Side-chain changes in a minibinder against a hydrogenase expression/formation protein

The target is a hydrogenase expression/formation protein from Pseudomonadota.

Target sequence: MKMHPLTERLIAEHGATPLTLATLDAFLARPGDQVMLFSGDPVRFPEGLDVAVVLPELRAAFAGRFGLAVVTPEDEEAIARRYGVQRWPTLVFLRDGQYVTALSAMRDWDDYLRDVAQALQSPVTRAPGIGIPLVSASSGADAHCH

Starting binder sequence: PSELERELEELIERLDRLTAKWERKAREHGRDDLAEAIRKLRALLVEKGSFSVFVFFLSMHRRELEEFVSEEEIEEYKDLVRRLKEVRAALQ

Predicted complex (target, then binder):
Amino acid sequence: MKMHPLTERLIAEHGATPLTLATLDAFLARPGDQVMLFSGDPVRFPEGLDVAVVLPELRAAFAGRFGLAVVTPEDEEAIARRYGVQRWPTLVFLRDGQYVTALSAMRDWDDYLRDVAQALQSPVTRAPGIGIPLVSASSGADAHCH
Amino acid sequence: PSELERELEELIERLDRLTAKWERKAREHGRDDLAEAIRKLRALLVEKGSFSVFVFFLSMHRRELEEFVSEEEIEEYKDLVRRLKEVRAALQ
């Protein structure tokens, strides 16, 4: 399946790494803060394209402090399972190849500024496994009662 | 289209008309750079139908807009965005 042109623009114009199972280990070897975009099926999750559109400006607001990767459609399900991604779109934050946190859903400018700043200051941790819900600012409160 | 889809389209049109006024006010206040930014955002709103990108980038200009946009217009904008989010959530 071909990548949508708006997510492909991140690779062509903004230096994002296209991420497959074959390239994942090399990407994880990169030092520093990295952000993986899980955009999902644009028909089911049209907000994935919205995140792809705003992501360069969000990165610029942080002076390019984090690198970008775009998870390819062919491997998205497999990579999502590895990082416990169950909602689309999602930004997964890594530091030195290790999981930090995930931000799900398209957010407003002020929300992204706050949440990205917090992610960049948060410690590394274990990625959640399948069946363990992510605790994020965009999750509904009732979802956490299960 | 469903009733919710018709409401979404109407809300987007109202948001476009409201921010067209803001574009004109920016030009009247000598802020051609801001007016051009709003014009480009309005084109994205109409062509792509995604208000989330529109709201994201417009909020980057919030302080500047508040210098010449009335409190009544700001409340109208907030109400439109709130309803748009509700309708989108109902449509999934």

All structures and binding effects described here are predicted by computation, and none is measured.

1. Problem: In the starting design, the first incumbent, binder Val53 in helix 3 rests against target Asp50, Val53 and Val54. Should valine 53 to lysine be considered a gain-of-binding variant? Solution: No, it is predicted to lose a great deal of binding. No reliable complex emerges, probably because a long, charged side chain suits the two target valines poorly, even with an aspartate nearby.

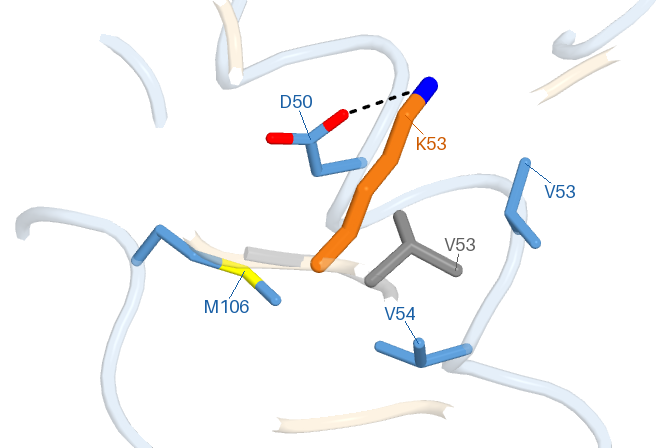
Binder valine 53 (gray) to lysine (orange), with target Asp50, Val53, Val54 and Met106 in blue. Each close-up shows one of several predicted models, with close polar atoms joined by dashes; a bond that most other predictions lack is treated as absent in the text.

2. Problem: Binder Glu47 in helix 2 has no lasting contact with the target. Any binding penalty from glutamate 47 to tyrosine? Solution: None; it's a large predicted bonus, and this variant becomes the incumbent. The ring lies against target His4 and Leu6, likely providing an extra anchor. The binder shifts, bringing its Leu44 onto target Leu6 and Val53 and its Ser50 onto target Pro46. Binder Val53 and Phe57 leave target Val54, and Phe57 also leaves target Glu57.

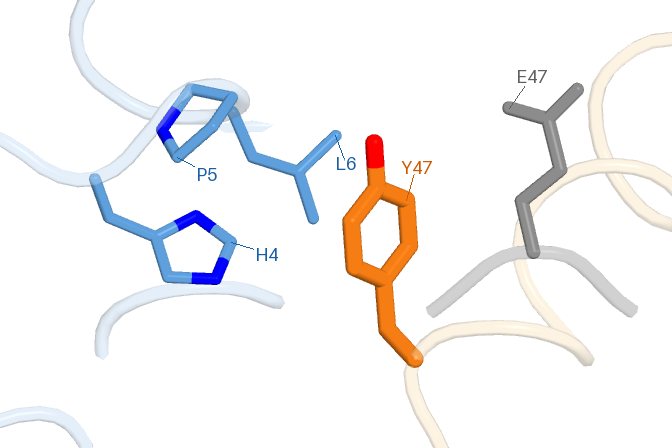
Binder glutamate 47 to tyrosine near target His4, Pro5 and Leu6, with the old binder overlaid on the new pose.

3. Problem: Binder Met60 in helix 3 touches target Glu57 and Trp109. Does methionine 60 to lysine leave the binder's affinity intact? Solution: No, predicted affinity drops sharply. The binder has no dependable placement, so there are no contacts to explain why lysine fares badly beside a glutamate.

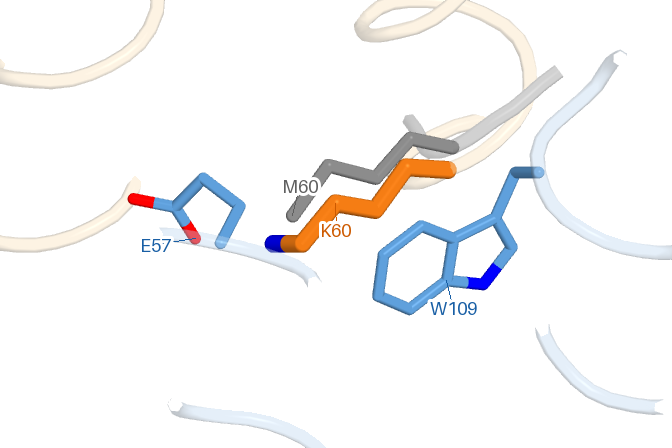
Binder methionine 60 to lysine, with target Glu57 and Trp109.

4. Problem: Gly49, in the binder loop before helix 3, only grazes target Pro46. Is glycine 49 to tyrosine a gain-of-binding change? Solution: No, it loses heavily in modelled binding. The tyrosine reaches target Leu49, and contacts form elsewhere with target Pro5 and Val53. However, binder Ser50 and Ser52 let go of target Glu47, giving up a hydrogen bond, which suggests that accommodating the ring disturbs this loop.

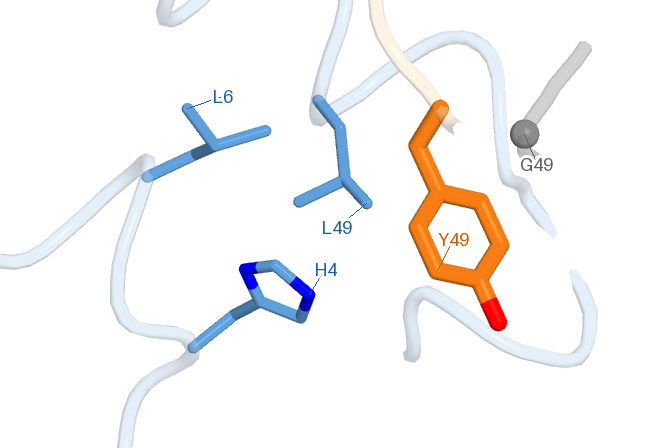
Binder glycine 49 to tyrosine, with target His4, Leu6 and Leu49.

5. Problem: The incumbent's Met60 still lies against target Glu57 and Trp109. Any binding penalty from methionine 60 to glutamate? Solution: Yes, a large predicted penalty. No convincing bound arrangement is found, plausibly because the new carboxylate repels target Glu57 and offers Trp109 less nonpolar surface.

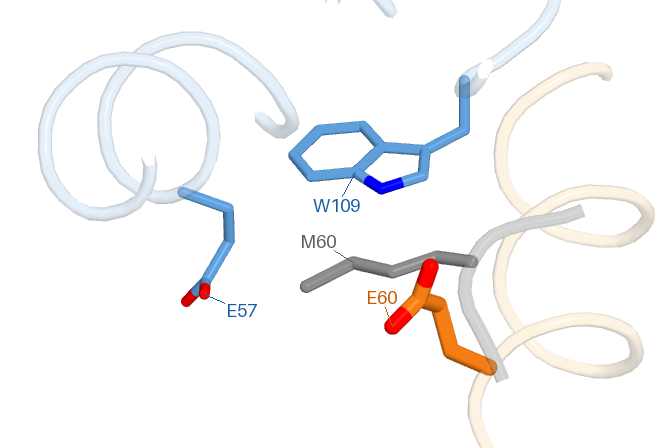
Binder methionine 60 to glutamate, with target Glu57 and Trp109.

6. Problem: Binder Ser52 in helix 3 nestles against target Glu47 and Asp50, hydrogen bonding to the first and, through its backbone, to the second. Does serine 52 to histidine leave affinity intact? Solution: No, computed affinity drops. Histidine touches target Asp50 and Met106 and hydrogen bonds to Asp108, while binder Ser59 loses its contact with target Asp108 and its bond to Trp109. The new interactions apparently fail to replace those of the two serines.

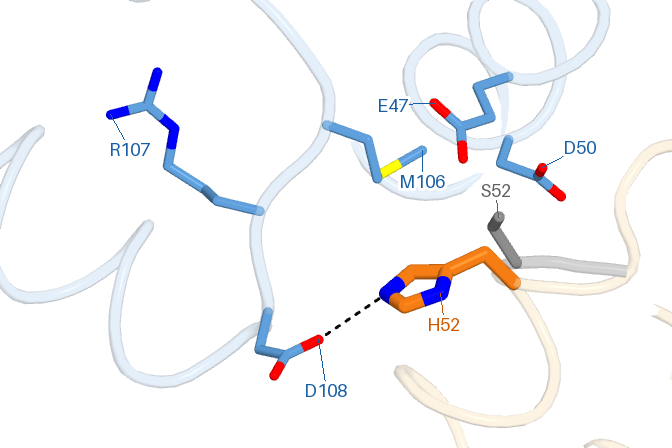
Binder serine 52 to histidine, with target Glu47, Asp50, Met106, Arg107 and Asp108.

7. Problem: Binder Val53 now sits against target Asp50 and hydrogen bonds to it through the backbone. Should valine 53 to asparagine count as a gain-of-binding variant? Solution: No, it is expected to bind far less well. Its position on the target becomes uncertain. Asparagine is close to valine in size, so polarity near the target's valines, or a weaker preference for helices, may be responsible.

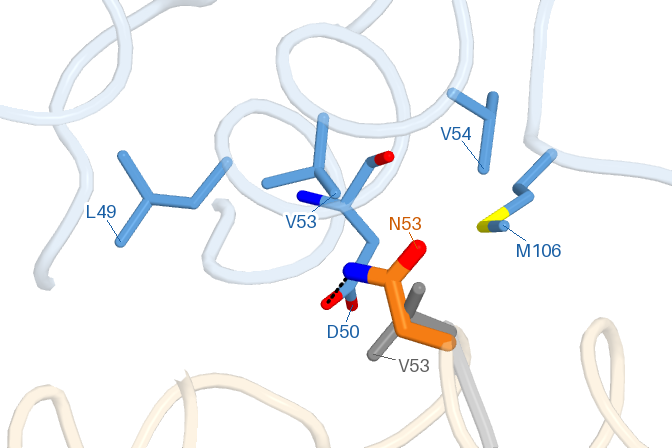
Binder valine 53 to asparagine, with target Leu49, Asp50, Val53, Val54 and Met106.

8. Problem: Binder Ser59 in helix 3 contacts target Asp108 and hydrogen bonds to the backbone of target Trp109. Any binding penalty from serine 59 to threonine? Solution: Yes, a severe one is predicted, with no trustworthy complex. Threonine keeps the hydroxyl, but its extra methyl may crowd this close approach to the target's backbone.

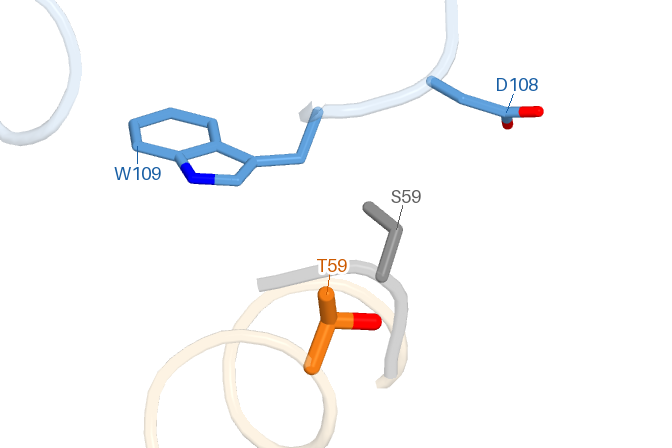
Binder serine 59 to threonine, with target Asp108 and Trp109.

9. Problem: Binder loop residue Ser50 touches target Pro46 and Glu47 and hydrogen bonds to target Asp50. Does serine 50 to valine leave affinity intact? Solution: No, predicted affinity actually increases, and this variant takes over as incumbent. Valine meets target Leu6, Leu49 and Asp50. The backbone of binder Phe51 now bonds to that aspartate, and binder Val53 settles against target Val53 and Val54. The likely benefit is more nonpolar packing while the aspartate still has hydrogen-bond partners.

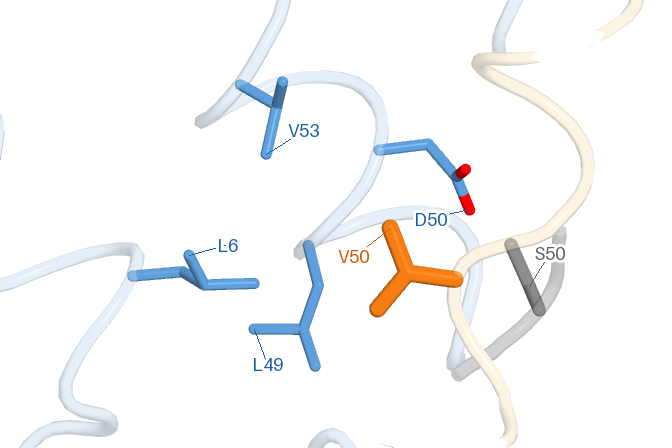
Binder serine 50 to valine near target Leu6, Leu49, Asp50 and Val53, with the old binder overlaid on the new pose.

10. Problem: Binder Val50 lies against target Leu6, Leu49 and Asp50. Should valine 50 to asparagine be considered a gain-of-binding variant? Solution: No, it loses much of its predicted binding. The binder cannot be placed with any certainty, consistent with a polar amide being a poor partner for the target's leucines.

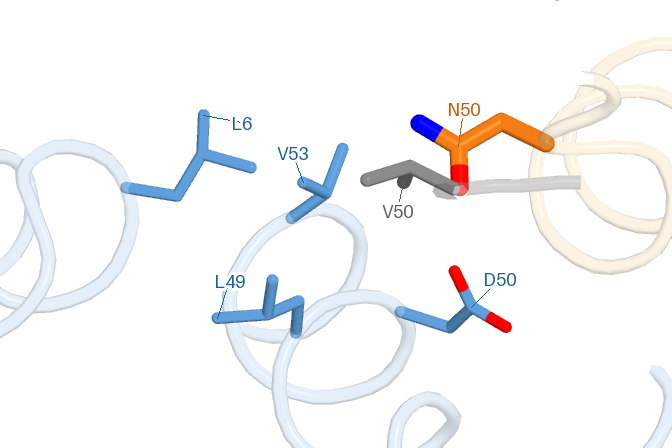
Binder valine 50 to asparagine, with target Leu6, Leu49, Asp50 and Val53.

11. Problem: In the incumbent, which now carries Val50, Met60 contacts target Glu57 and Trp109. Any binding penalty from methionine 60 to lysine here? Solution: None; the prediction is a bonus, making this the new incumbent. Lysine forms a salt bridge with target Glu57 while still lying against Trp109, and binder Phe56 gains contact with target Leu58. Only Val50 distinguishes this sequence from variant 3, so the valine may seat the binder well enough for the charge pair to pay off.

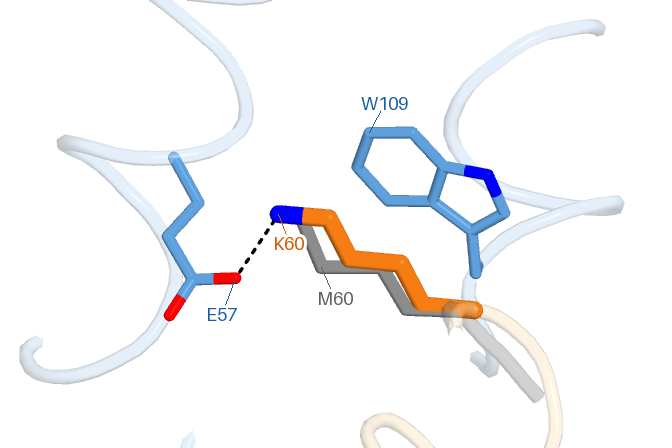
Binder methionine 60 to lysine, with target Glu57 and Trp109.

12. Problem: Binder Gly49 lightly brushes target Pro46 and Asp50. Does glycine 49 to lysine leave affinity intact? Solution: Yes, modelled affinity is about the same, and the incumbent stays. Lysine reaches target Leu49, perhaps offsetting what is lost at target Glu47: packing by binder Ser52 and a salt bridge from binder Lys85. Its flexibility may make it easier to accommodate than tyrosine, though that was tried on an earlier incumbent.

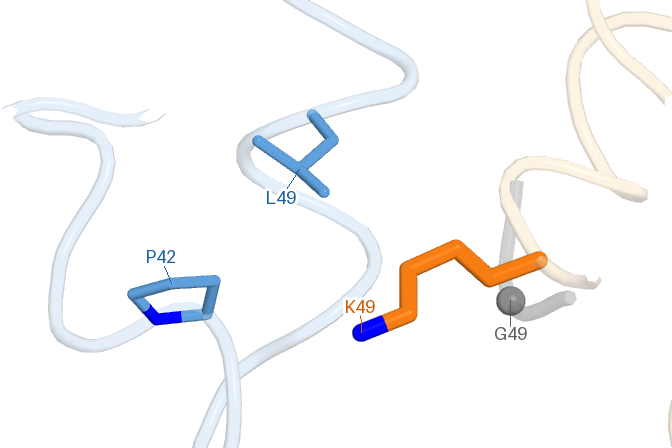
Binder glycine 49 to lysine, with target Pro42 and Leu49.

13. Problem: Binder Leu44 in helix 2 leans on target Leu6 and Val53. Is leucine 44 to methionine a gain-of-binding change? Solution: No, the predicted effect is neutral, so leucine is retained. Methionine touches the same residues, suggesting that either nonpolar side chain covers this patch adequately.

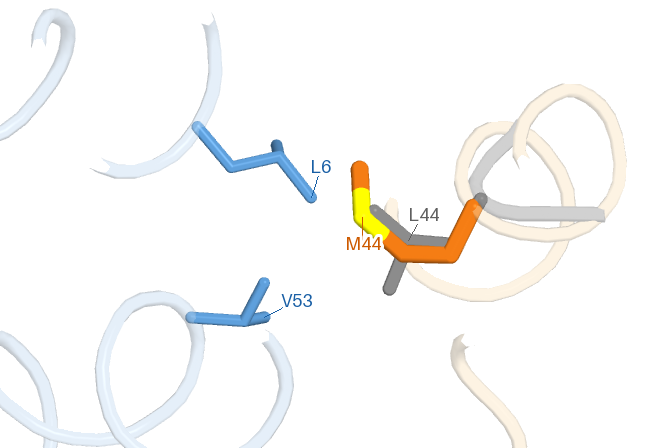
Binder leucine 44 to methionine, with target Leu6 and Val53.

14. Problem: The incumbent's Val50 now touches target Leu49 and Asp50. Any binding penalty from valine 50 to lysine? Solution: Yes, a large computed penalty. Lysine makes a salt bridge with target Asp50, and helix 3 gains contacts with target Val54 and Glu57. Yet binder Leu44 parts from target Leu6 and Val53, and binder Tyr47 from target His4. The charge pair seems a poor exchange for that helix 2 packing.

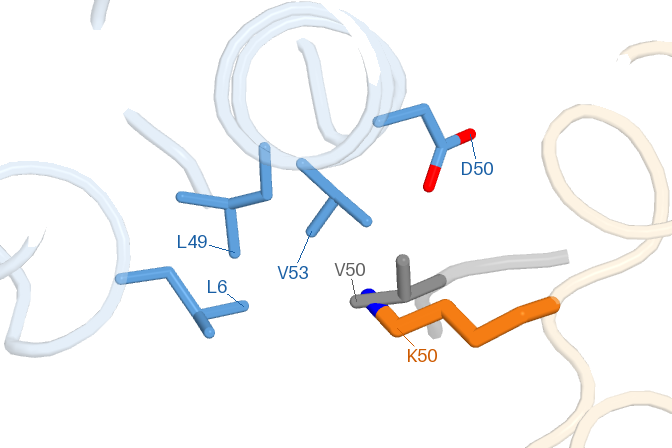
Binder valine 50 to lysine, with target Leu6, Leu49, Asp50 and Val53.

15. Problem: Binder Val53 contacts target Asp50, Val53 and Val54, with a backbone hydrogen bond to the aspartate. Does valine 53 to histidine leave affinity intact? Solution: No, affinity is predicted to drop. Histidine keeps all these contacts, so they do not explain the loss. A larger, more polar ring may simply fit the site less comfortably.

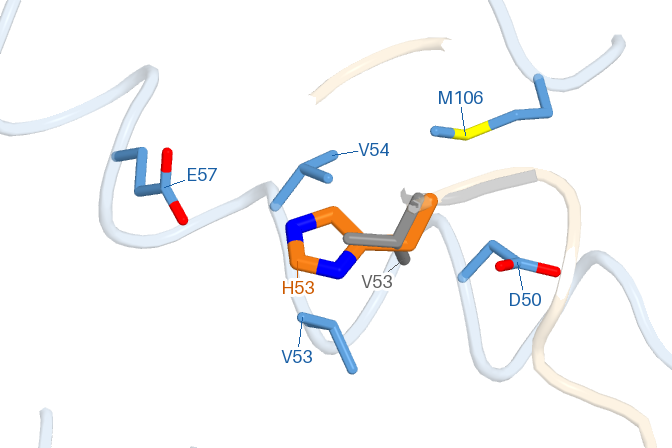
Binder valine 53 to histidine, with target Asp50, Val53, Val54, Glu57 and Met106.

16. Problem: Binder Val53 remains against target Asp50, Val53 and Val54. Should valine 53 to alanine be considered a gain-of-binding variant? Solution: No, predicted binding is about level, and valine stays. Alanine keeps the backbone bond to target Asp50 but gives up the packing, while binder Val50 reaches target Val53. Binder Lys85 and Gln92 lose their links to target Glu47 and Val43, respectively. Being small and nonpolar appears to matter more here than valine's particular contacts.

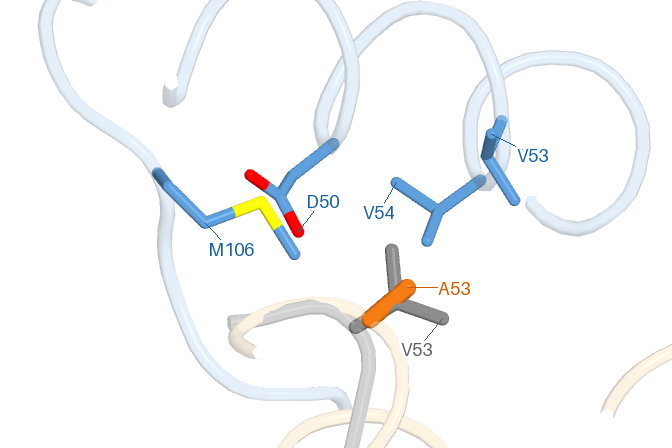
Binder valine 53 to alanine, with target Asp50, Val53, Val54 and Met106.

17. Problem: Binder Lys60 forms a salt bridge with target Glu57 and rests on target Trp109. Any binding penalty from lysine 60 to glutamate? Solution: Yes, a heavy predicted penalty. A negative charge now sits near target Glu57, and repulsion is the probable cause, in keeping with variant 5. Binder Phe56, Ser59 and Gln92 also lose contacts with target Leu58, Asp108 and Val43, respectively.

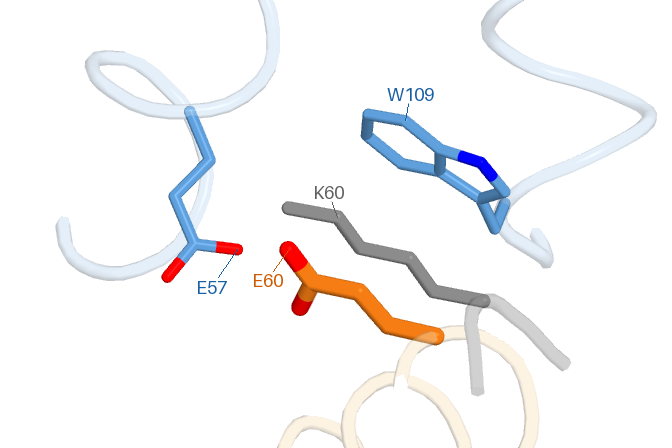
Binder lysine 60 to glutamate, with target Glu57 and Trp109.

The best design overall is variant 11, which combines glutamate 47 to tyrosine, serine 50 to valine and methionine 60 to lysine. It is predicted to bind far better than the start, and its interface is modelled with confidence.

Final binder sequence: PSELERELEELIERLDRLTAKWERKAREHGRDDLAEAIRKLRALLVYKGVFSVFVFFLSKHRRELEEFVSEEEIEEYKDLVRRLKEVRAALQ

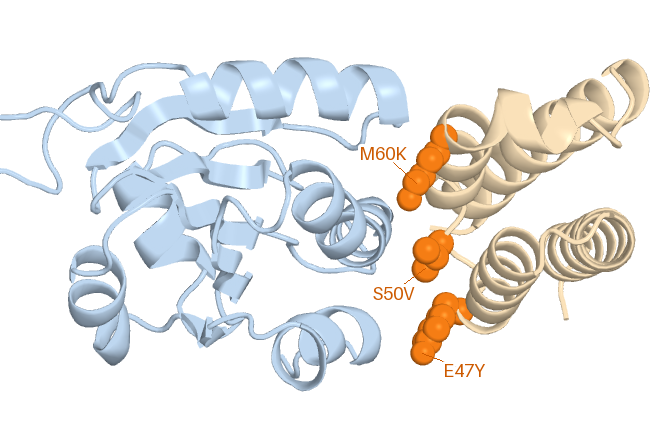
The final complex, with the target pale blue, the binder pale orange and the side chains that differ from the start as orange spheres.

The predictions favor a binder that covers the target's nonpolar surface: tyrosine at binder position 47 against target His4 and Leu6, leucine or methionine at 44 against target Leu6 and Val53, valine at 50 against target Leu49, and a small nonpolar residue, valine or alanine, at 53. Binder Phe56, never varied, spans target Val54, Leu58, Met106, Asp108, Trp109 and Tyr112.

Around this packing, the binder backbone at 51 to 53 hydrogen bonds to target Asp50, while binder Ser52 and Lys85 engage target Glu47 and binder Gln92 bonds to the backbone of target Val43. The models prefer serine at binder position 59, beside target Asp108 and Trp109, and lysine at 60, opposite target Glu57, although the lysine helps only once binder Val50 is present.

In the binder, the predictions argue against lysine or asparagine at 50 and 53, histidine at 52 and 53, tyrosine at 49, threonine at 59 and glutamate at 60. As position 60 shows, a verdict reached on one incumbent may not hold on another.